# Side-chain replacements in a minibinder against a DUF433 protein

The starting design was a 68-residue minibinder with three helices, modelled against a DUF433 domain-containing protein from Cyanobacteriota. All binding outcomes here were computed from predicted structures, and nothing was measured.

Target sequence: MTLKDLERELLALNSHEKAQIIQFLVRSLSNVWQGIEKTSGVCGGDARIANTRIPVWSLVNYRRLGASDLQILQDFPQLNAEDLVNVWAYADNHPEEIDAAIKRNEDNDENEENVSETGFLN

Starting design: SRELRRLALRIQIEFAAFLGSPYPDVRDPEVQARAEAFIDAAIAEHARRGLPPRERRKLRRQAYRYLD

Predicted starting complex, target first:
């Protein structure tokens, strides 16, 4: 189905149906986050800065450990202010997801004392 | 401690940024050698602050996690 075909079908809808489609589209847009991606098989599927392997949770945790935006941009010169704005916006709207990711990282660290150090080169 | 956790995160984030791509070819020996050199250099800089060998191993494990 082309976008032109879809336009014809949408124009044929009555007012009630159009209102329903508008509500659906508004809901779907609320889940689109600029500059943030999730991909199965990349960073365990965690939200990350687009075109990188830098998870949102890692920067949130770094900030919680006392880093300012200025310090982050100084520490990681590959990042820009827009990247941080996108990360903070995502985290502010997904606090339970980010908290769970941070917790999983802490749990993994506690368990790795009994596990091989072979992740990257295994 | 808070200082060690922040250091561990810094190295992890520096490494992820160093990769420059979500899809690095981790089987390429040159990628592996560059990654090892990067991680060793980052940890060595902080080892002069007295970071124990056990904590250095933890930082390496944390840094490599991003390549799952």
């Amino acid at each position: 189905m082309t976008l032109k075909d879809l336009e014809r079908e949408l124009l044929a809808l009555n007012s009630h149906e159009k209102a329903q489609i508008i509500q659906f589209l508004v809901r779907s847009l609320s889940n689109v986050w600029q500059g943030i991606e999730k991909t199965s098989g990349v960073c365990g599927g965690d939200a990350r800065i687009a075109n990188t392997r830098i998870p949102v949770w890692s920067l949130v945790n770094y900030r919680r450990l006392g880093a300012s935006d200025l310090q982050i941009l100084q520490d990681f010169p590959q990042l820009n202010a827009e990247d941080l704005v996108n990360v903070w916006a995502y985290a502010d709207n997904h606090p339970e997801e980010i908290d769970a990711a941070i917790k999983r990282n802490e749990d993994n660290d506690e368990n790795e004392e009994n596990v091989s150090e072979t992740g990257f080169l295994n | 401690s808070r200082e060690l956790r922040r250091l561990a995160l810094r190295i992890q984030i520096e490494f992820a940024a160093f990769l420059g791509s979500p899809y690095p070819d981790v089987r390429d020996p040159e990628v592996q050698a560059r990654a090892e050199a990067f991680i060793d250099a980052a940890i060595a800089e902080h080892a002069r602050r007295g970071l124990p060998p056990r904590e250095r191993r933890k930082l390496r494990r944390q840094a490599y996690r991003y390549l799952d």

Helix 1 of the binder lay across a largely hydrophobic surface that included target residues I54, W57, L59, Y62, L65 and F76. The following loop met target V42 and N51 to R53. Helix 3 touched target R53 and P55 and formed salt bridges with target D109, E112 and E117, while helix 2 made little contact.

Each trial was compared with the best design up to that point, called the template. Residues belong to the binder unless identified as the target's.

## The ends of helix 1

Trial 1 made the replacement L19→E at the end of helix 1, where the leucine only grazed target R53. Binding after L19→E was predicted to be far weaker, and the template was unchanged. The variant could not be placed on the target with confidence, so its contacts offered no explanation. A charge here may have disturbed the binder's own hydrophobic packing.

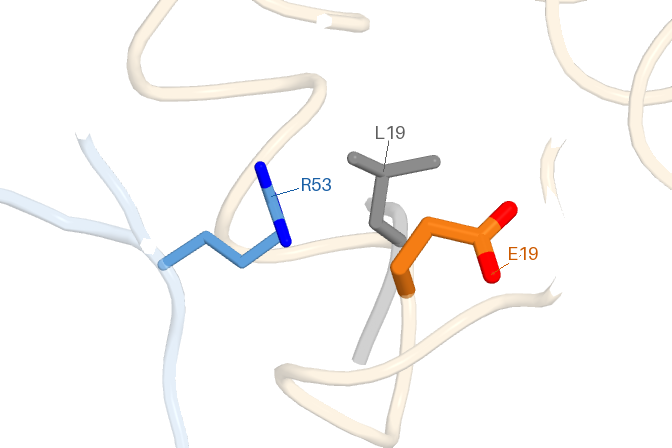
L19→E beside target R53, with the old side chain in gray, the new one in orange and the target in blue. In every panel, a dashed line is a polar contact in that particular model; a bond that most other predictions lack is treated as absent in the text.

Trial 2 introduced R2→L at the start of the helix, where the arginine rested against target L65 and hydrogen-bonded to its backbone. The variant was predicted to lose affinity for the target and was set aside. Leucine still touched target L65, but its side chain could not donate the hydrogen bond, a plausible cause of the loss. The distant salt bridge from R57 to target E117 also disappeared.

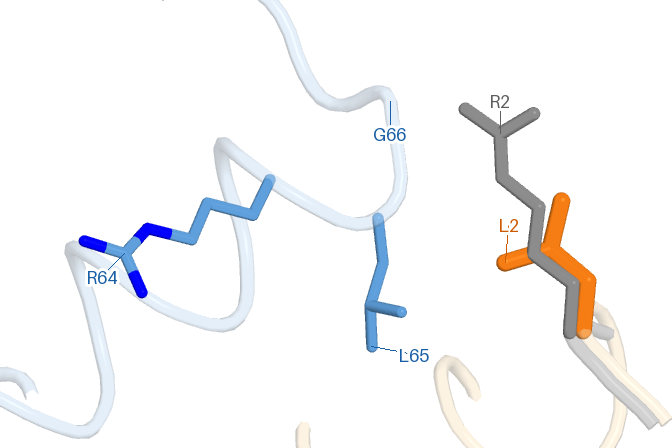
R2→L with target R64, L65 and G66.

## Helix 2, the loops and the C-terminus

Trial 3 placed A35→S in helix 2, at a position with no persistent target contact. The replacement left the design a stronger binder in the prediction, and it entered the template. Serine made no lasting contact either, and the bridge from R57 to target E117 was lost, which suggested that this bridge was dispensable. The contacts did not explain the gain.

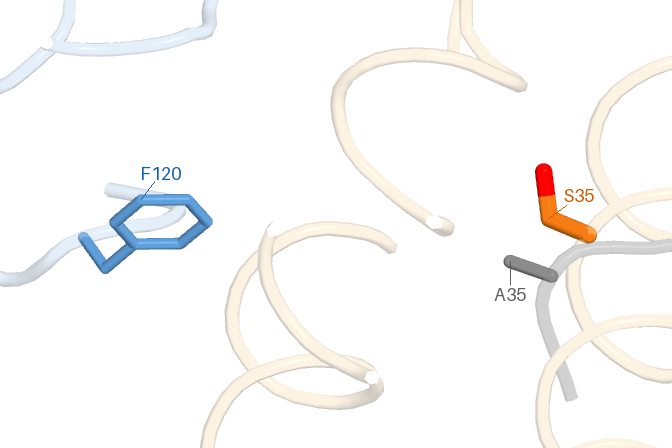
A35→S with target F120.

Trial 4 tested Y23→L in the loop after helix 1, where the tyrosine lay against target V42. When binding to the target was computed, the variant bound less strongly than the template, and Y23 stayed. Leucine contacted target T52 and R53 instead, and L19 settled against target R53. Neighbouring P22 lost its hold on target N51, T52 and R53, so the aromatic ring may have helped to position the loop.

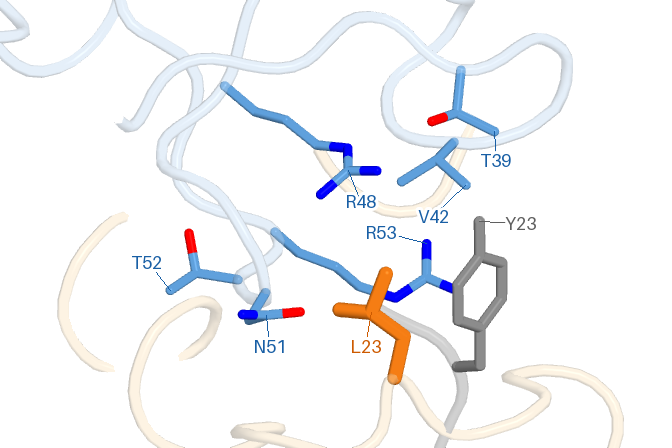
Y23→L with target T39, V42, R48 and N51 to R53.

Trial 5 combined V26→T + R49→P, both at loop positions without sustained target contact. Modelled binding after the pair was stronger, and both were carried forward. Neither new residue engaged the target, but the backbone of L67 gained a hydrogen bond to target R53. A more polar residue at 26 or a stiffer loop at 49 could have acted indirectly, although their contributions could not be separated.

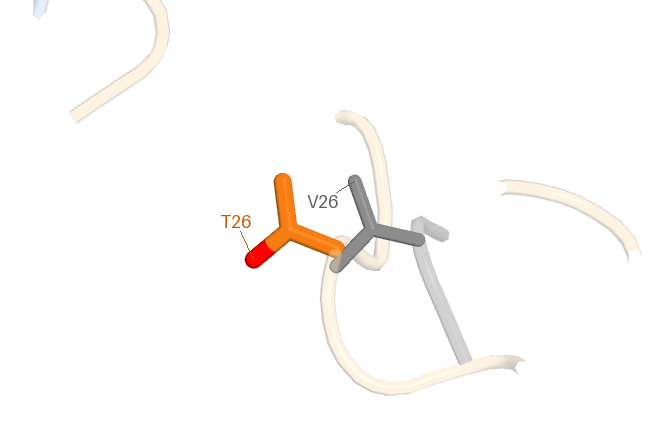
V26→T, with no target residue near enough to be drawn.

Trial 6 made D68→N at the C-terminus, where the aspartate lightly touched target G41, G44 and R53. The variant was expected to keep roughly the affinity of the template and was not adopted. Asparagine only brushed target R53, and the hydrogen bond from L67 to that residue was lost. The side-chain charge at position 68 appeared to matter little.

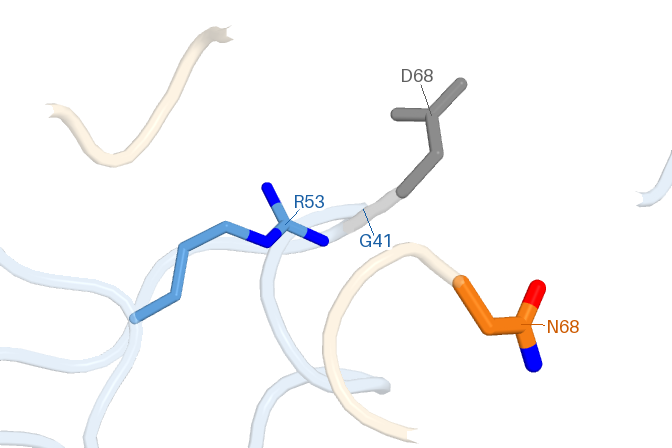
D68→N with target G41 and R53.

Trial 7 introduced P22→L in the first loop. The proline had nestled against target N51 and T52, with its backbone hydrogen-bonded to target R53. The replacement left the design a weaker predicted binder, and proline was retained. Leucine found no stable contact, Y23 left target V42, and the backbones of Y66 and L67 lost their bonds to target R53. New contacts from R2 to target R64 and from L19 to target R53 evidently did not compensate. The rigid proline probably held the loop in a shape that fitted the target.

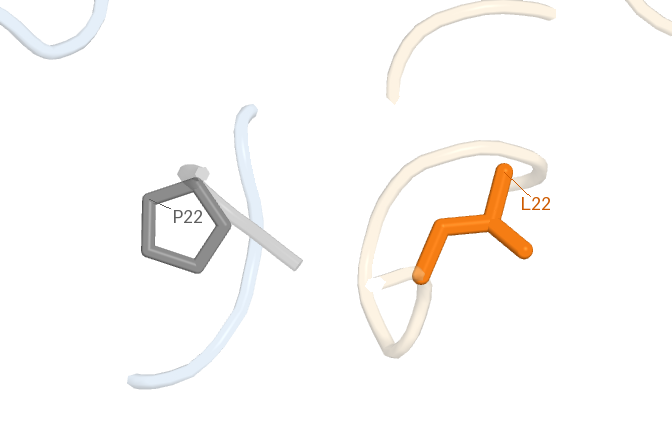
P22→L, with the old binder laid onto the new pose and no target residue near enough to be drawn.

## The contact faces of helices 1 and 3

Trial 8 tested A17→I in helix 1, where the alanine touched target Q78. In the computed assessment, the variant bound more strongly than the template and took its place. Isoleucine kept that contact and also reached target I54 and F76, so its branched side chain probably filled hydrophobic space that a methyl group had left open. Elsewhere, Y66 gained a hydrogen bond to target S58 and L67 leaned on target R53. Contacts of L9, I13 and A16 with target W57, Y62 and I54, respectively, were lost.

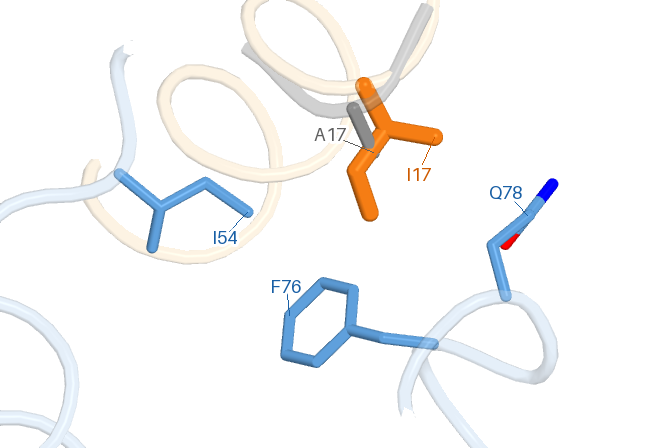
A17→I with target I54, F76 and Q78.

Trial 9 combined R2→W + R65→Q. In the template, R2 lay against target L65 and hydrogen-bonded to the backbones of target R64 and L65. R65, in helix 3, formed a hydrogen bond with target N105 and a salt bridge with target D109. Predicted binding after the two replacements was weaker, and neither was kept. W2 merely skimmed target L65, as Q65 did target N105, and the side contacts gained and lost in trial 8 reverted. Losing the polar interactions of either arginine could have been responsible.

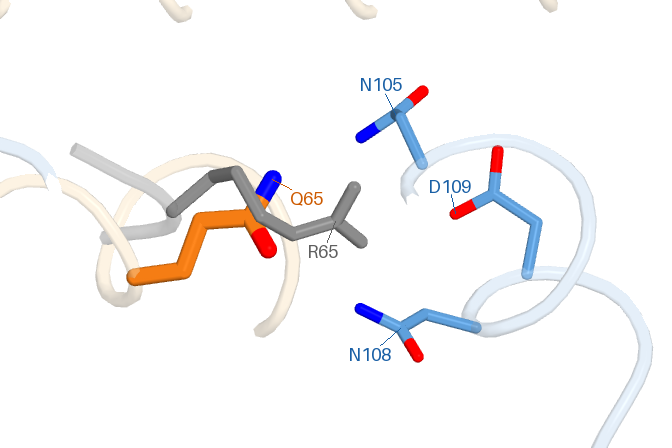
R65→Q with target N105, N108 and D109.

## The first loop and the adjoining part of helix 1

Trial 10 made P24→Q, replacing a loop proline in only marginal contact with target R53. The variant was predicted to lose affinity and was dropped. The glutamine backbone hydrogen-bonded to target R53, but Y66 lost its bonds to target R53 and S58. I13 also left target I54, although helix 1 recovered the contacts lost in trial 8. Proline probably contributed more by restraining the loop than by touching the target.

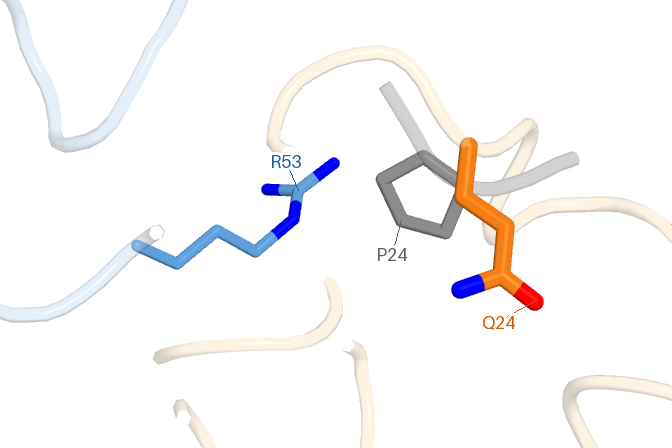
P24→Q with target R53.

Trial 11 introduced Y23→E, removing the ring that rested on target V42. This left the design a weaker binder in the model, so the template stood. Glutamate still reached target V42, but among other rearrangements P22 lost target T52 and Y66 lost its bond to target S58. A flexible, charged side chain was presumably a poor substitute for an aromatic face against valine.

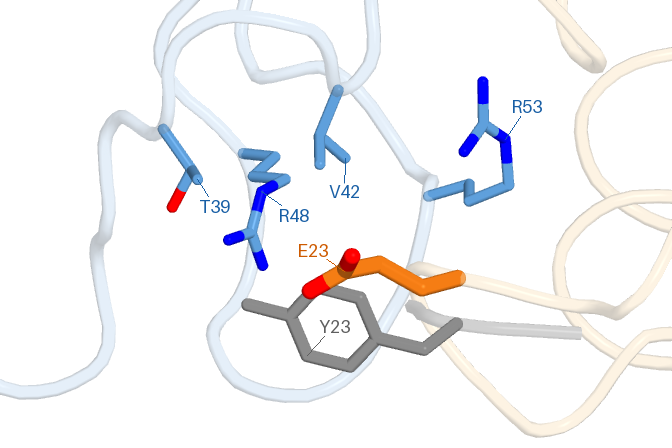
Y23→E with target T39, V42, R48 and R53.

Trial 12 tested I17→G, at the isoleucine that contacted target I54, F76 and Q78. Assessed against the target, the variant was predicted to bind far less strongly than the template and was discarded. Glycine scarcely reached target Q78, and Y66 lost target P55 and S58, the latter now hydrogen-bonded to Q12. Removing the side chain probably vacated the hydrophobic site, and glycine may also have loosened the helix.

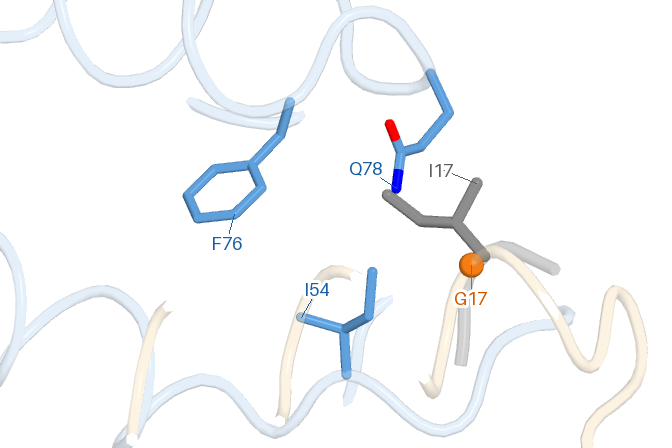
I17→G with target I54, F76 and Q78.

Trial 13 made I17→S at the same site, against target I54, F76 and Q78. Computed binding after I17→S was far weaker, and isoleucine remained. Serine contacted only target Q78, as the original alanine had. With alanine, glycine and serine all inferior to isoleucine, the simplest inference was that the position needed enough nonpolar bulk to reach target I54 and F76.

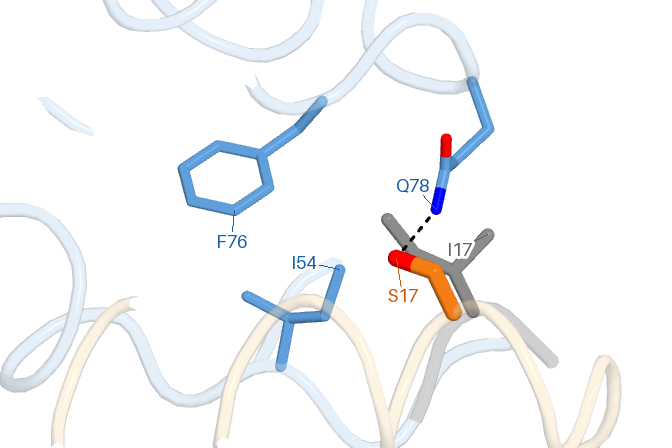
I17→S with target I54, F76 and Q78.

Trial 14 introduced P24→D at the proline that grazed target R53. The variant was predicted to lose a great deal of affinity and was not retained. The aspartate backbone bonded to target R53, but no salt bridge to it appeared. The binder shifted, bringing K58 against target D109 while I13, Y23 and Y66 lost interactions with target I54, V42 and S58, respectively. As with glutamine, a new hydrogen bond apparently failed to offset the loss of proline's rigidity, and the charge may have added to the disturbance.

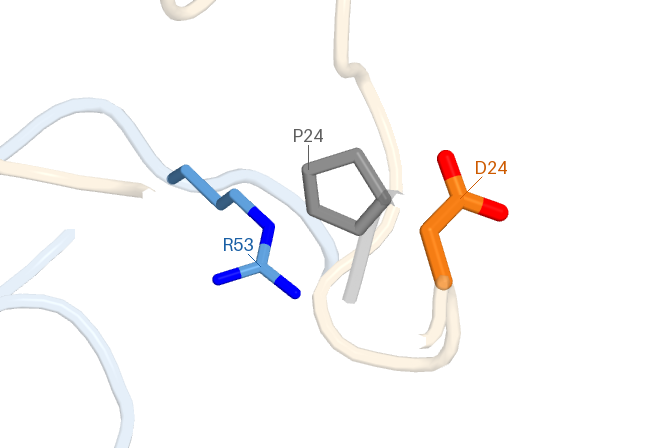
P24→D with target R53.

Trial 15 tested Y23→S at the tyrosine lying on target V42. The replacement left the design a weaker predicted binder, and the template was kept. Serine hardly touched target V42, and the surrounding contacts changed as they had with glutamate. Leucine, glutamate and serine each cost P22 its contact with target T52, consistent with tyrosine supporting this stretch of loop.

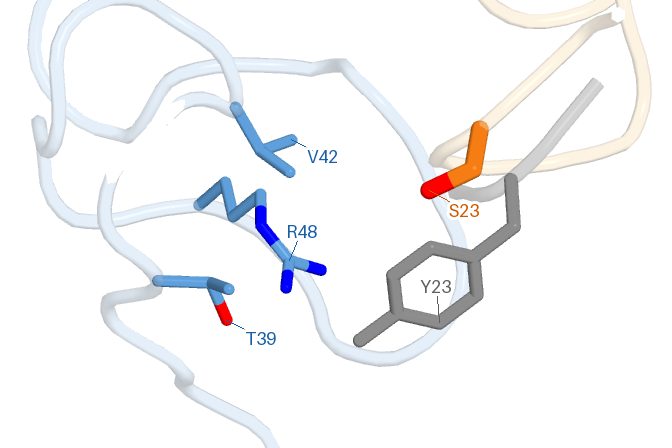
Y23→S with target T39, V42 and R48.

## The end of helix 3

Trial 16 made Y66→M. The tyrosine lay against target R53, P55, W57 and S58, hydrogen-bonding to target S58 and, through its backbone, to target R53. When binding was computed, the variant bound more strongly than the template and was adopted. Methionine kept only the backbone bond and the contact with target P55. L9, I13 and A16 regained target W57, Y62 and I54, respectively, while R6, I13 and L67 lost packing against target L65, I54 and R53. The slimmer, flexible side chain may have let helix 1 seat better, although the same regained contacts had also appeared in variants with weaker predicted binding.

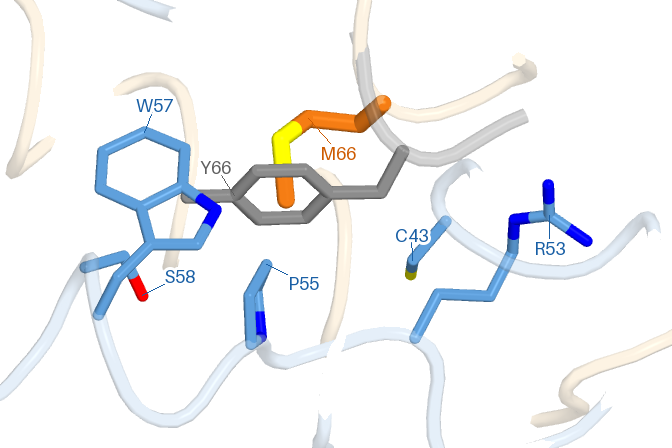
Y66→M with target C43, R53, P55, W57 and S58.

## The whole interface

The best design carried A17→I + V26→T + A35→S + R49→P + Y66→M. It was predicted to bind far more strongly than the starting design, and its interface was modelled with confidence.

Final design: SRELRRLALRIQIEFAIFLGSPYPDTRDPEVQARSEAFIDAAIAEHARPGLPPRERRKLRRQAYRMLD

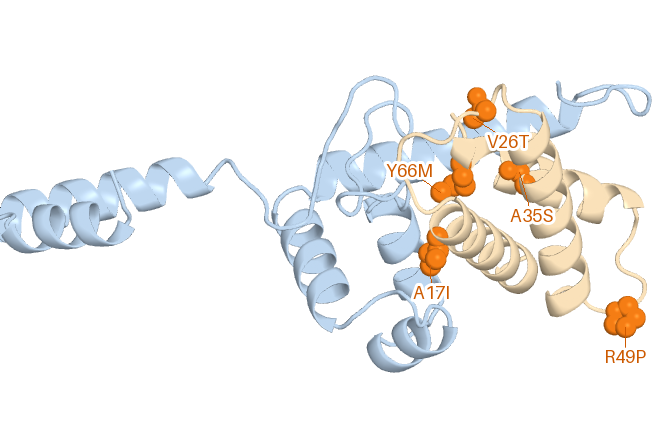
The final complex, with the target in pale blue, the binder in pale orange and side chains that differ from the start as orange spheres.

The predictions favored a helix presenting nonpolar side chains at positions 9, 13 and 17 to the surface around target I54, W57, Y62 and F76, flanked by a salt bridge from R10 to target D75. Of these positions only 17 was varied, and it preferred bulky isoleucine to small residues. In the following loop, the models favored prolines at 22 and 24 around an aromatic residue at 23. At position 66, methionine was preferred to tyrosine against target P55, and the backbones of residues 22 and 66 to 68 all hydrogen-bonded to target R53.

At the edges, the favored design kept arginine at position 2 beside target L65, and set basic K58 and R65 against acidic target D109, E112 and E113, although neither of those two was tested alone. S35 and the T26 and P49 pair helped without steady target contact. The predictions argued against replacing R2, Y23 or either first-loop proline with the residues tried, and most strongly against glycine or serine at 17 and acidic residues at 19 or 24.